Designing a minibinder against the repressor MprA

The surface this binder covers on MprA, a transcriptional repressor from Roseovarius, is built from helices that expose aliphatic and aromatic side chains among arginines and a few acidic residues. The binder is a 63-residue minibinder with three helices. Everything said here about binding, structures and outcomes alike, comes from computation rather than measurement.

Target sequence: MLDDFQLTVQEWRALAVLDFLGDAPLYILAQRAGIQKSQTSRLIADLSKRGYIQRKRHPSDKRSTLLSLTETGADLVQQILTQSRIRNRKMLDGLSDEERVQLMALLGKAINSSFRYLEELKQDDTDTYEETTEPASFFEEL

Starting binder: MNFRGIGYLPDEEGKELLLSAIKYLTKAYEEAKESGDKERLKEVREEIDEVIYNAIIMLENLL

The predicted pose of the binder on its target:
């Protein structure tokens, strides 16, 4: 699916995160999207050249740059999310309503357990794990 | 509640929003089922599918 839009998983993640946050400094976008510092400038420059992201001057600190989606970038995010929603509904067609509720509840438990584990790792004298740039997700095999 | 893209923010705020949606939709499903309101059941199912999608993404992005 992302191949139809000529986006890598990291490019998509950056656009999706920026859509959720709104205008954000470069370091915040990189942190929230899990982009390694060494790759951030190249990835942002490419997305800007393609017309999806624009730079704005920070209103209170002119040394800082804010990133935002352009109108074209926001439209692209909308298209991708709409296609993802359609595909997700088709993939769930085999489930009853009760099975959907059960699956949703089980996913909630797994999320809760995952956050507790990450908090326990912070108590062991290390910061949270830095998410490495993930290779193409196993969902891309589908 | 609009959950589009929340699965890509695996932090405390994203978690709280998603877990709150799960609790709300679990109750909404039970209420719609008991009332027999077929239109409401369809609406709730569609919202559950959206939450399932974002929950899967969030788990994938936590590590």
């Amino acid at each position: 699916m992302l191949d139809d839009f000529q986006l890598t998983v990291q490019e998509w993640r950056a656009l999706a995160v920026l859509d959720f946050l709104g205008d954000a400094p470069l370091y915040i976008l990189a942190q929230r999207a899990g982009i390694q510092k060494s790759q951030t400038s190249r990835l942002i420059a490419d997305l800007s050249k393609r017309g999806y992201i624009q730079r704005k001057r920070h209103p209170s600190d002119k040394r800082s740059t804010l990133l935002s989606l352009t109108e074209t970038g926001a439209d692209l995010v909308q298209q991708i999310l709409t296609q993802s929603r359609i595909r997700n509904r088709k993939m769930l067609d085999g489930l009853s309503d009760e099975e959907r509720v059960q699956l949703m509840a089980l996913l909630g438990k797994a999320i809760n357990s995952s956050f507790r584990y990450l908090e326990e790792l912070k108590q062991d004298d290390t910061d949270t794990y830095e998410e490495t740039t993930e290779p193409a997700s196993f969902f891309e095999e589908l | 509640m609009n959950f589009r893209g929340i699965g890509y923010l695996p932090d405390e705020e994203g978690k709280e929003l998603l877990l709150s949606a799960i609790k709300y939709l679990t109750k909404a499903y039970e209420e719609a089922k008991e009332s027999g309101d077929k239109e409401r059941l369809k609406e709730v199912r569609e919202e559950i599918d959206e939450v399932i999608y974002n929950a899967i993404i969030m788990l994938e992005n936590l590590l």

Each mutant is made from, and compared with, the parent sequence, meaning the best design so far. Mutations are always in the binder, and MprA's residues are marked as the target's.

1. Problem: What does Ile52→Tyr do in the binder's third helix? Solution: The mutant comes out behind in the prediction. Isoleucine nestles among target Leu92, Arg100, Leu103, Met104 and Leu107, whereas tyrosine keeps only the three leucines. A long, flat ring with a polar tip probably fits this mostly hydrophobic patch less well than a compact, branched side chain.

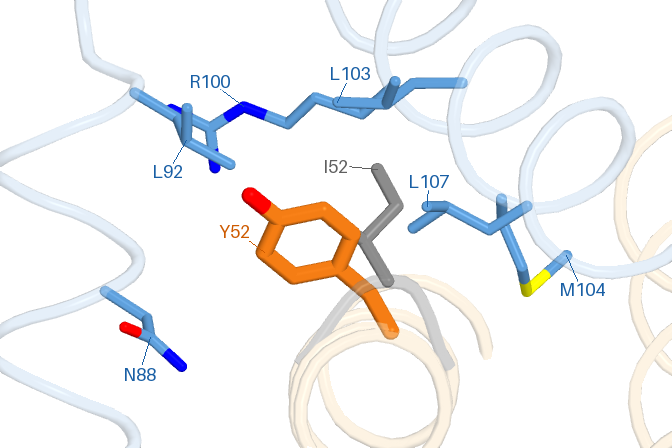
Ile52→Tyr among target Leu92, Arg100, Leu103, Met104 and Leu107, with the old side chain gray, the new one orange and target residues blue. Only one of the repeated predictions is pictured each time, with dashes for its possible hydrogen bonds; the discussion ignores those that don't recur across predictions.

2. Problem: How do Val51→Phe and Ile52→Lys fare together in the third helix? Solution: They come out far behind in the prediction. Phenylalanine touches target Met104, as valine does. Lysine gains a hydrogen bond to target Asn88 but loses target Arg100 and Met104. Placing a charge among leucines is a likely cost, though the bulkier neighbor may contribute.

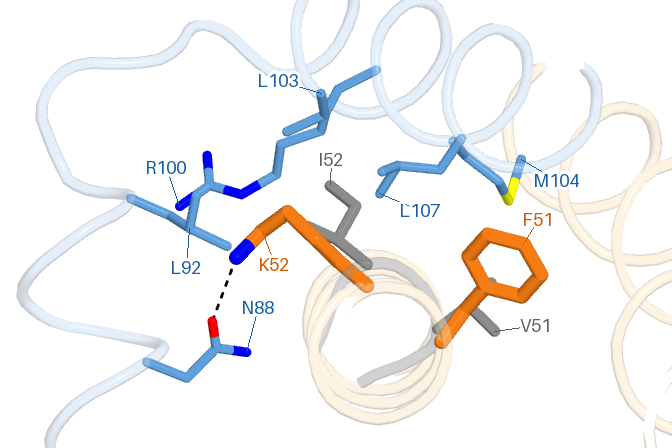
Val51→Phe and Ile52→Lys with target Asn88, Leu92, Leu103, Met104 and Leu107.

3. Problem: What follows from Arg4→Met in the first helix and Tyr29→Phe in the second? Solution: The prediction is level, so the parent sequence stays. Methionine keeps target Leu81, giving up both a hydrogen bond to target Gln78 and a positive charge near target Arg85. Phenylalanine still lies against target Asp97, Glu98 and Val101, but cannot hydrogen-bond to the glutamate. Either these bonds matter little or the effects cancel.

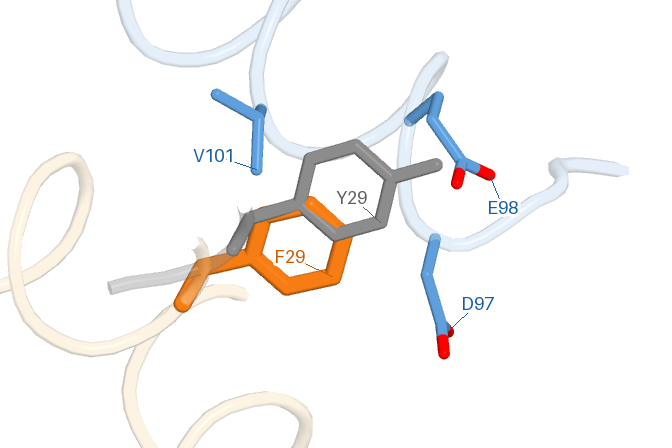
Tyr29→Phe beside target Asp97, Glu98 and Val101.

4. Problem: What about Gly5→Phe in the first helix with Lys15→Val in the second? Solution: This mutant comes out about even. Where glycine has no steady contact, phenylalanine reaches target Ala16, Asp19, Phe20 and Leu81, while valine keeps target Phe115 and adds Ile111. Binder Arg4 loses its bond to target Gln78, however, and binder Ile52 loses target Leu107, which may offset the new packing.

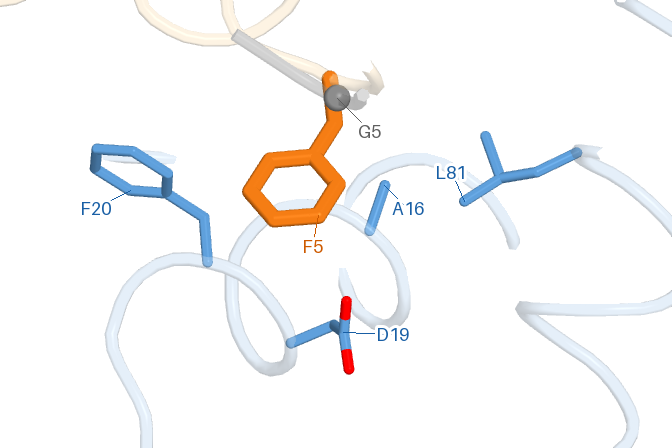
Gly5→Phe with target Ala16, Asp19, Phe20 and Leu81.

5. Problem: Does Glu12→Asp, early in the second helix, make a difference? Solution: The prediction is essentially unchanged. Both acids only graze target Phe115, so shortening the side chain while keeping its charge probably alters little that the target encounters.

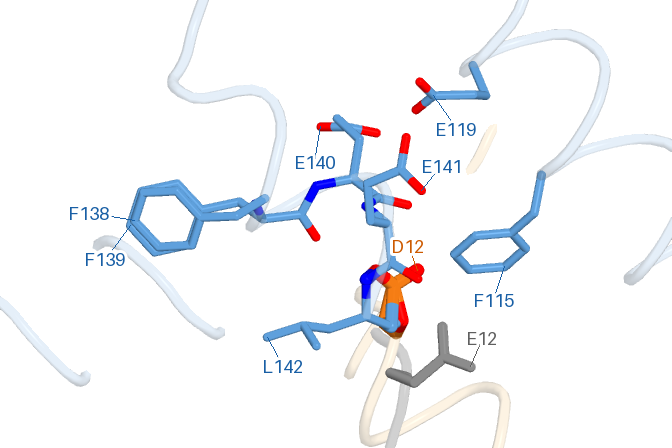
Glu12→Asp with target Phe115, Glu119 and the stretch from Phe138 to Leu142.

6. Problem: How does the first helix take Arg4→Met with Gly5→Glu? Solution: The pair comes out ahead in the prediction, and the mutant becomes the parent sequence. Methionine rests against target Leu81, Ser84 and Arg85, removing a positive charge beside that arginine. Glutamate reaches target Asp19, Phe20 and Leu81 and hydrogen-bonds to the phenylalanine's backbone, despite sharing the aspartate's charge. Since Arg4→Met also appears in the level third mutant, the glutamate or the combination may be responsible, but neither mutation is tested alone.

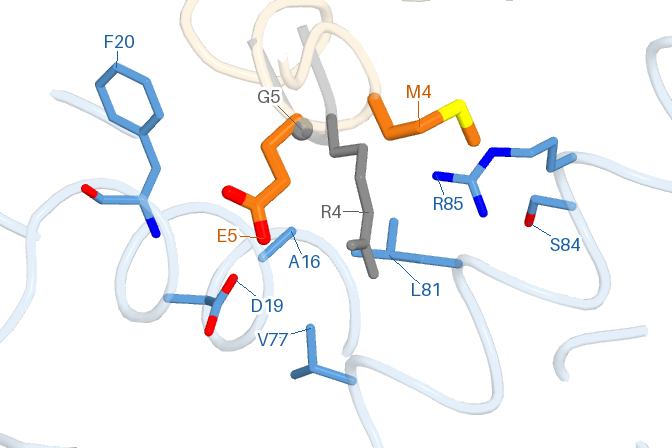
Arg4→Met and Gly5→Glu near target Asp19, Phe20, Leu81, Ser84 and Arg85.

7. Problem: What happens with two new rings in the third helix, Asp49→Tyr and Asn61→Phe? Solution: The mutant roughly ties with the parent sequence. Tyrosine trades a salt bridge with target Arg100 for hydrogen bonds to target Asp93 and Arg100. Phenylalanine stays by target Arg13 and adds Val17, while binder Glu5 loses its backbone bond to the target. The exchanges appear to balance.

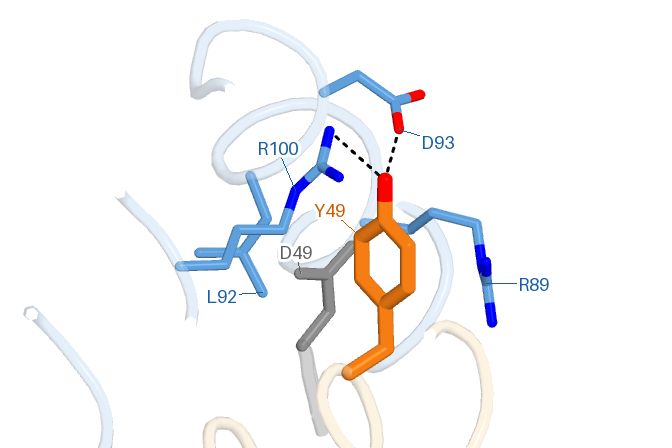
Asp49→Tyr among target Arg89, Leu92, Asp93 and Arg100.

8. Problem: Where do Leu17→His in the second helix and Leu62→Asn in the third leave the design? Solution: It comes out behind in the prediction. Histidine loses the leucine's contact with target Phe20. Asparagine remains against target Phe115 and Leu118 and adds a hydrogen bond to target Ser114. Both mutations put polar groups where leucines meet aromatic rings, a plausible cost that cannot be assigned to either alone.

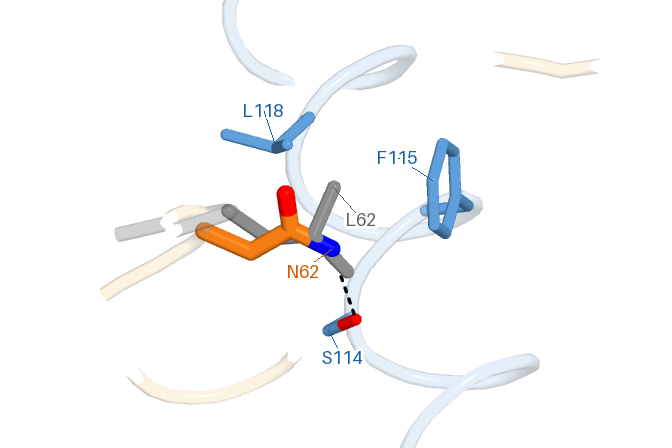
Leu62→Asn beside target Ser114, Phe115 and Leu118.

9. Problem: What is the effect of Tyr8→Phe in the first helix and Leu9→Tyr in the following loop? Solution: In the prediction, this pair comes out behind. Position 8 loses target Trp12, hydrogen bond included, and Ala16, keeping only target Arg13. Position 9 loses target Val17 and Phe20, keeping only Arg32. Modest changes in chemistry thus seem to loosen this whole segment.

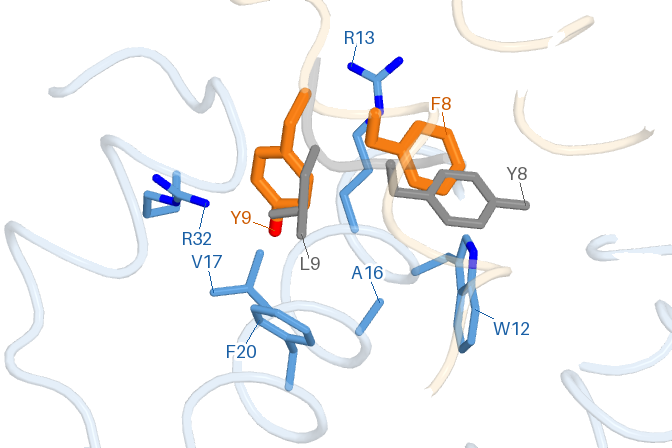
Tyr8→Phe and Leu9→Tyr with target Trp12, Arg13, Ala16, Val17, Phe20 and Arg32.

10. Problem: How does Asp11→Val in the loop combine with Ile52→Arg in the third helix? Solution: The mutant comes out far behind in the prediction. Valine touches target Phe115 but gives up the salt bridge to target Arg32. Arginine hydrogen-bonds to target Asn88 and loses target Arg100 and Leu107. As with lysine, that bond probably cannot pay for a charge in hydrophobic surroundings, although the missing salt bridge may share the blame.

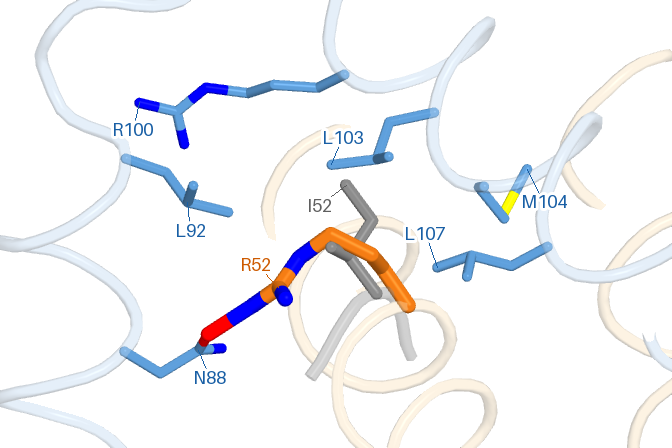
Ile52→Arg among target Asn88, Leu92, Arg100, Leu103, Met104 and Leu107.

11. Problem: What do Met4→Ala and Glu5→Leu do to the first helix? Solution: The result is about level. Alanine keeps target Leu81 but no longer reaches Ser84 or Arg85. Leucine adds target Trp12 and Ala16, dropping both the backbone hydrogen bond and the like charge near target Asp19. Broader packing at one position may make up for less at the other.

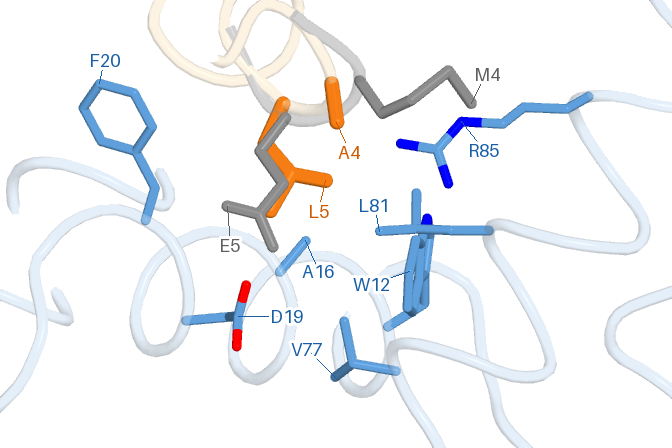
Met4→Ala and Glu5→Leu with target Trp12, Ala16, Asp19, Phe20, Leu81 and Arg85.

12. Problem: Does Ile57→Val in the third helix matter? Solution: It comes out neither ahead nor behind in the prediction. Neither side chain has a lasting contact with the target, which probably explains why removing one carbon is tolerated.

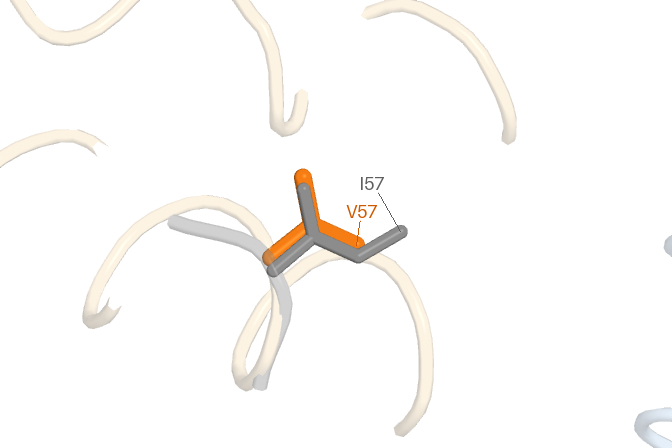
Ile57→Val, with no target residue close enough to draw.

13. Problem: Does Glu50→Asp, in the same helix, make a difference? Solution: This mutant comes out ahead in the prediction and is the new parent sequence. Both acids form salt bridges with target Arg85 and Arg89, so their own contacts do not explain the gain. Elsewhere, binder Asn2 gains a hydrogen bond to target Arg85 and binder Asp49 meets target Arg89, while binder Glu5 loses its backbone bond. The shorter acid may seat the arginines more favorably.

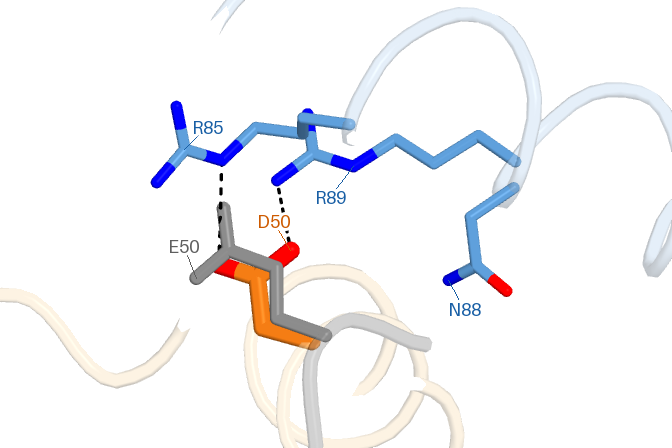
Glu50→Asp beside target Arg85, Asn88 and Arg89.

14. Problem: What comes of Glu12→Gln in the second helix? Solution: The prediction stays about where it is. Glutamine, like glutamate, merely brushes target Phe115, suggesting that this charge is dispensable. Binder Asn2 also loses its new bond to target Arg85, so that bond alone is unlikely to explain the previous gain.

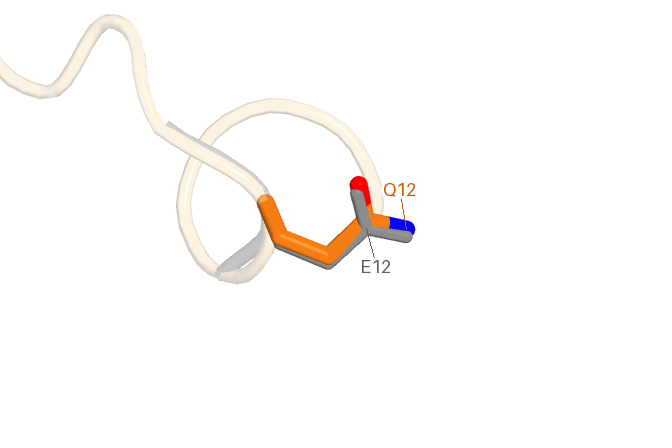
Glu12→Gln, shown with no target residue in drawing range.

15. Problem: How do Leu9→Met in the loop and Leu19→Met in the second helix fare? Solution: Together they come out ahead in the prediction, and both enter the parent sequence. Binder Met9 keeps target Val17, Phe20 and Arg32, while binder Met19 keeps target Gly108 and extends to Asn112. Longer and unbranched, methionine may follow these surfaces more closely than leucine, though the two contributions cannot be separated.

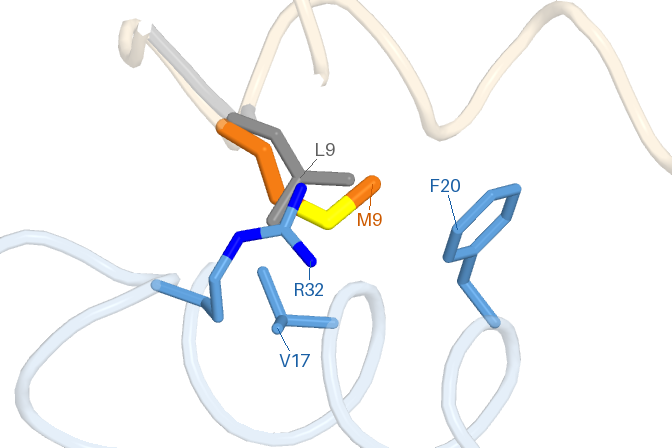
Leu9→Met with target Val17, Phe20 and Arg32.

16. Problem: What does Glu16→Gln change in the second helix? Solution: Mutant and parent sequence come out about even. Neither residue touches the target consistently, so the charge here seems to have little bearing on the interface.

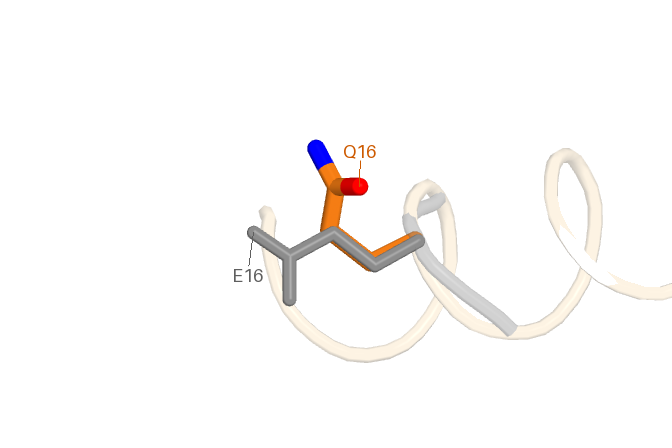
Glu16→Gln, with no target residue near enough to show.

17. Problem: What happens with Glu5→Ala in the first helix and Leu62→Trp in the third? Solution: The prediction puts this mutant behind. Alanine touches target Ala16 and Phe20 but loses target Asp19, Leu81 and the backbone hydrogen bond, which the current parent sequence has regained. Tryptophan leaves target Phe115, lying instead against target Ser114, Tyr117 and Leu118. Either the shorter reach at position 5 or the shifted packing at 62 could be responsible.

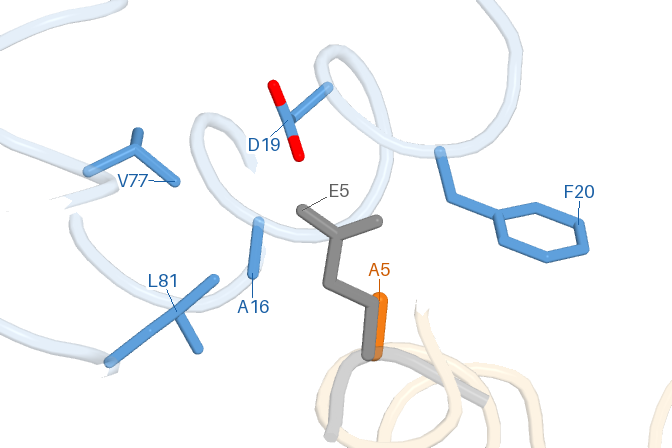
Glu5→Ala near target Ala16, Asp19, Phe20, Val77 and Leu81.

18. Problem: What about Asn2→Pro in the opening loop with Tyr8→Asn in the first helix? Solution: The pair comes out level in the prediction. Proline gives up the hydrogen bond to target Arg85. Asparagine loses target Trp12 but keeps Arg13 and Ala16, while binder Phe3 gains target Phe20. The tyrosine's hydrogen bond therefore looks dispensable, hinting that the ninth mutant suffers more from lost packing.

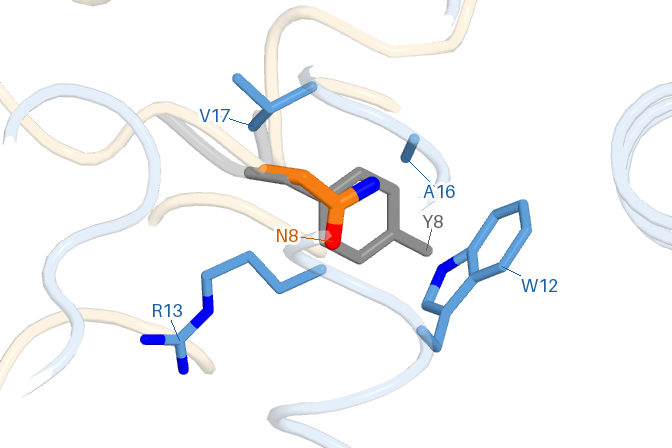
Tyr8→Asn beside target Trp12, Arg13, Ala16 and Val17.

19. Problem: How do Asp11→Phe in the loop and Glu46→Arg in the third helix work together? Solution: They come out behind in the prediction. Phenylalanine still touches target Arg32 but cannot form the salt bridge. The new arginine makes a backbone hydrogen bond with target Arg89 yet brings a like charge close to it. Each mutation removes an acid from beside a target arginine, so poorer charge matching is the likely cause.

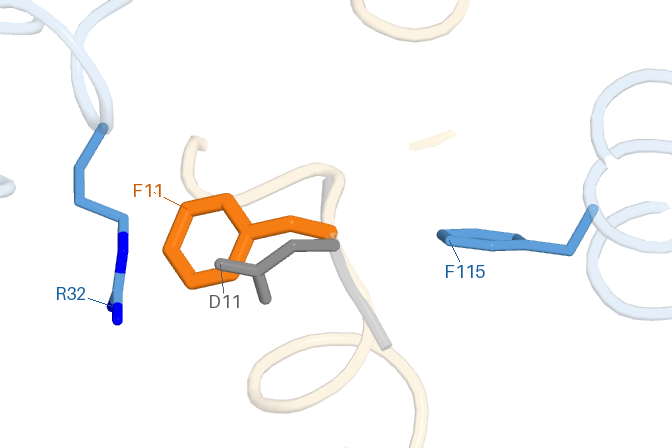
Asp11→Phe with target Arg32 and Phe115.

The best design is the fifteenth mutant, which carries Arg4→Met, Gly5→Glu, Leu9→Met, Leu19→Met and Glu50→Asp. It comes out far ahead of the starting binder in the prediction, and its interface is modelled with confidence.

Final binder: MNFMEIGYMPDEEGKELLMSAIKYLTKAYEEAKESGDKERLKEVREEIDDVIYNAIIMLENLL

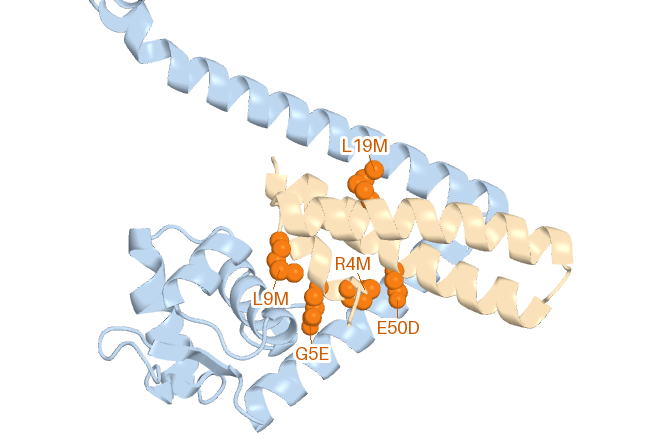
The final complex, with the target pale blue, the binder pale orange and side chains that differ from the start as orange spheres.

What does MprA want from a binder? The predictions favor a hydrophobic face on the third helix, centered on binder Ile52 against target Leu92, Leu103, Met104 and Leu107. Tyrosine there falls behind, and both mutants that include a positive charge there fall far behind. Binder Ile48, Ala55, Ile56, Met58 and Leu59 extend this face in the model, though no mutant tests them.

Around that core, the predictions favor acids facing the target's arginines: binder Asp11 at target Arg32, and binder Asp50, in preference to glutamate, at target Arg85 and Arg89. They also favor the methionine pair at binder positions 9 and 19, leucines at 17 and 62, and Met4 with Glu5, although alanine with leucine does about as well there. Most of these preferences rest on paired mutations. Binder positions 12, 16 and 57 tolerate conservative changes. Designs fare better in the predictions when they avoid positive charges beside the target's arginines and avoid trading a well-fitted hydrophobic side chain for a polar one, even when the trade brings a new hydrogen bond.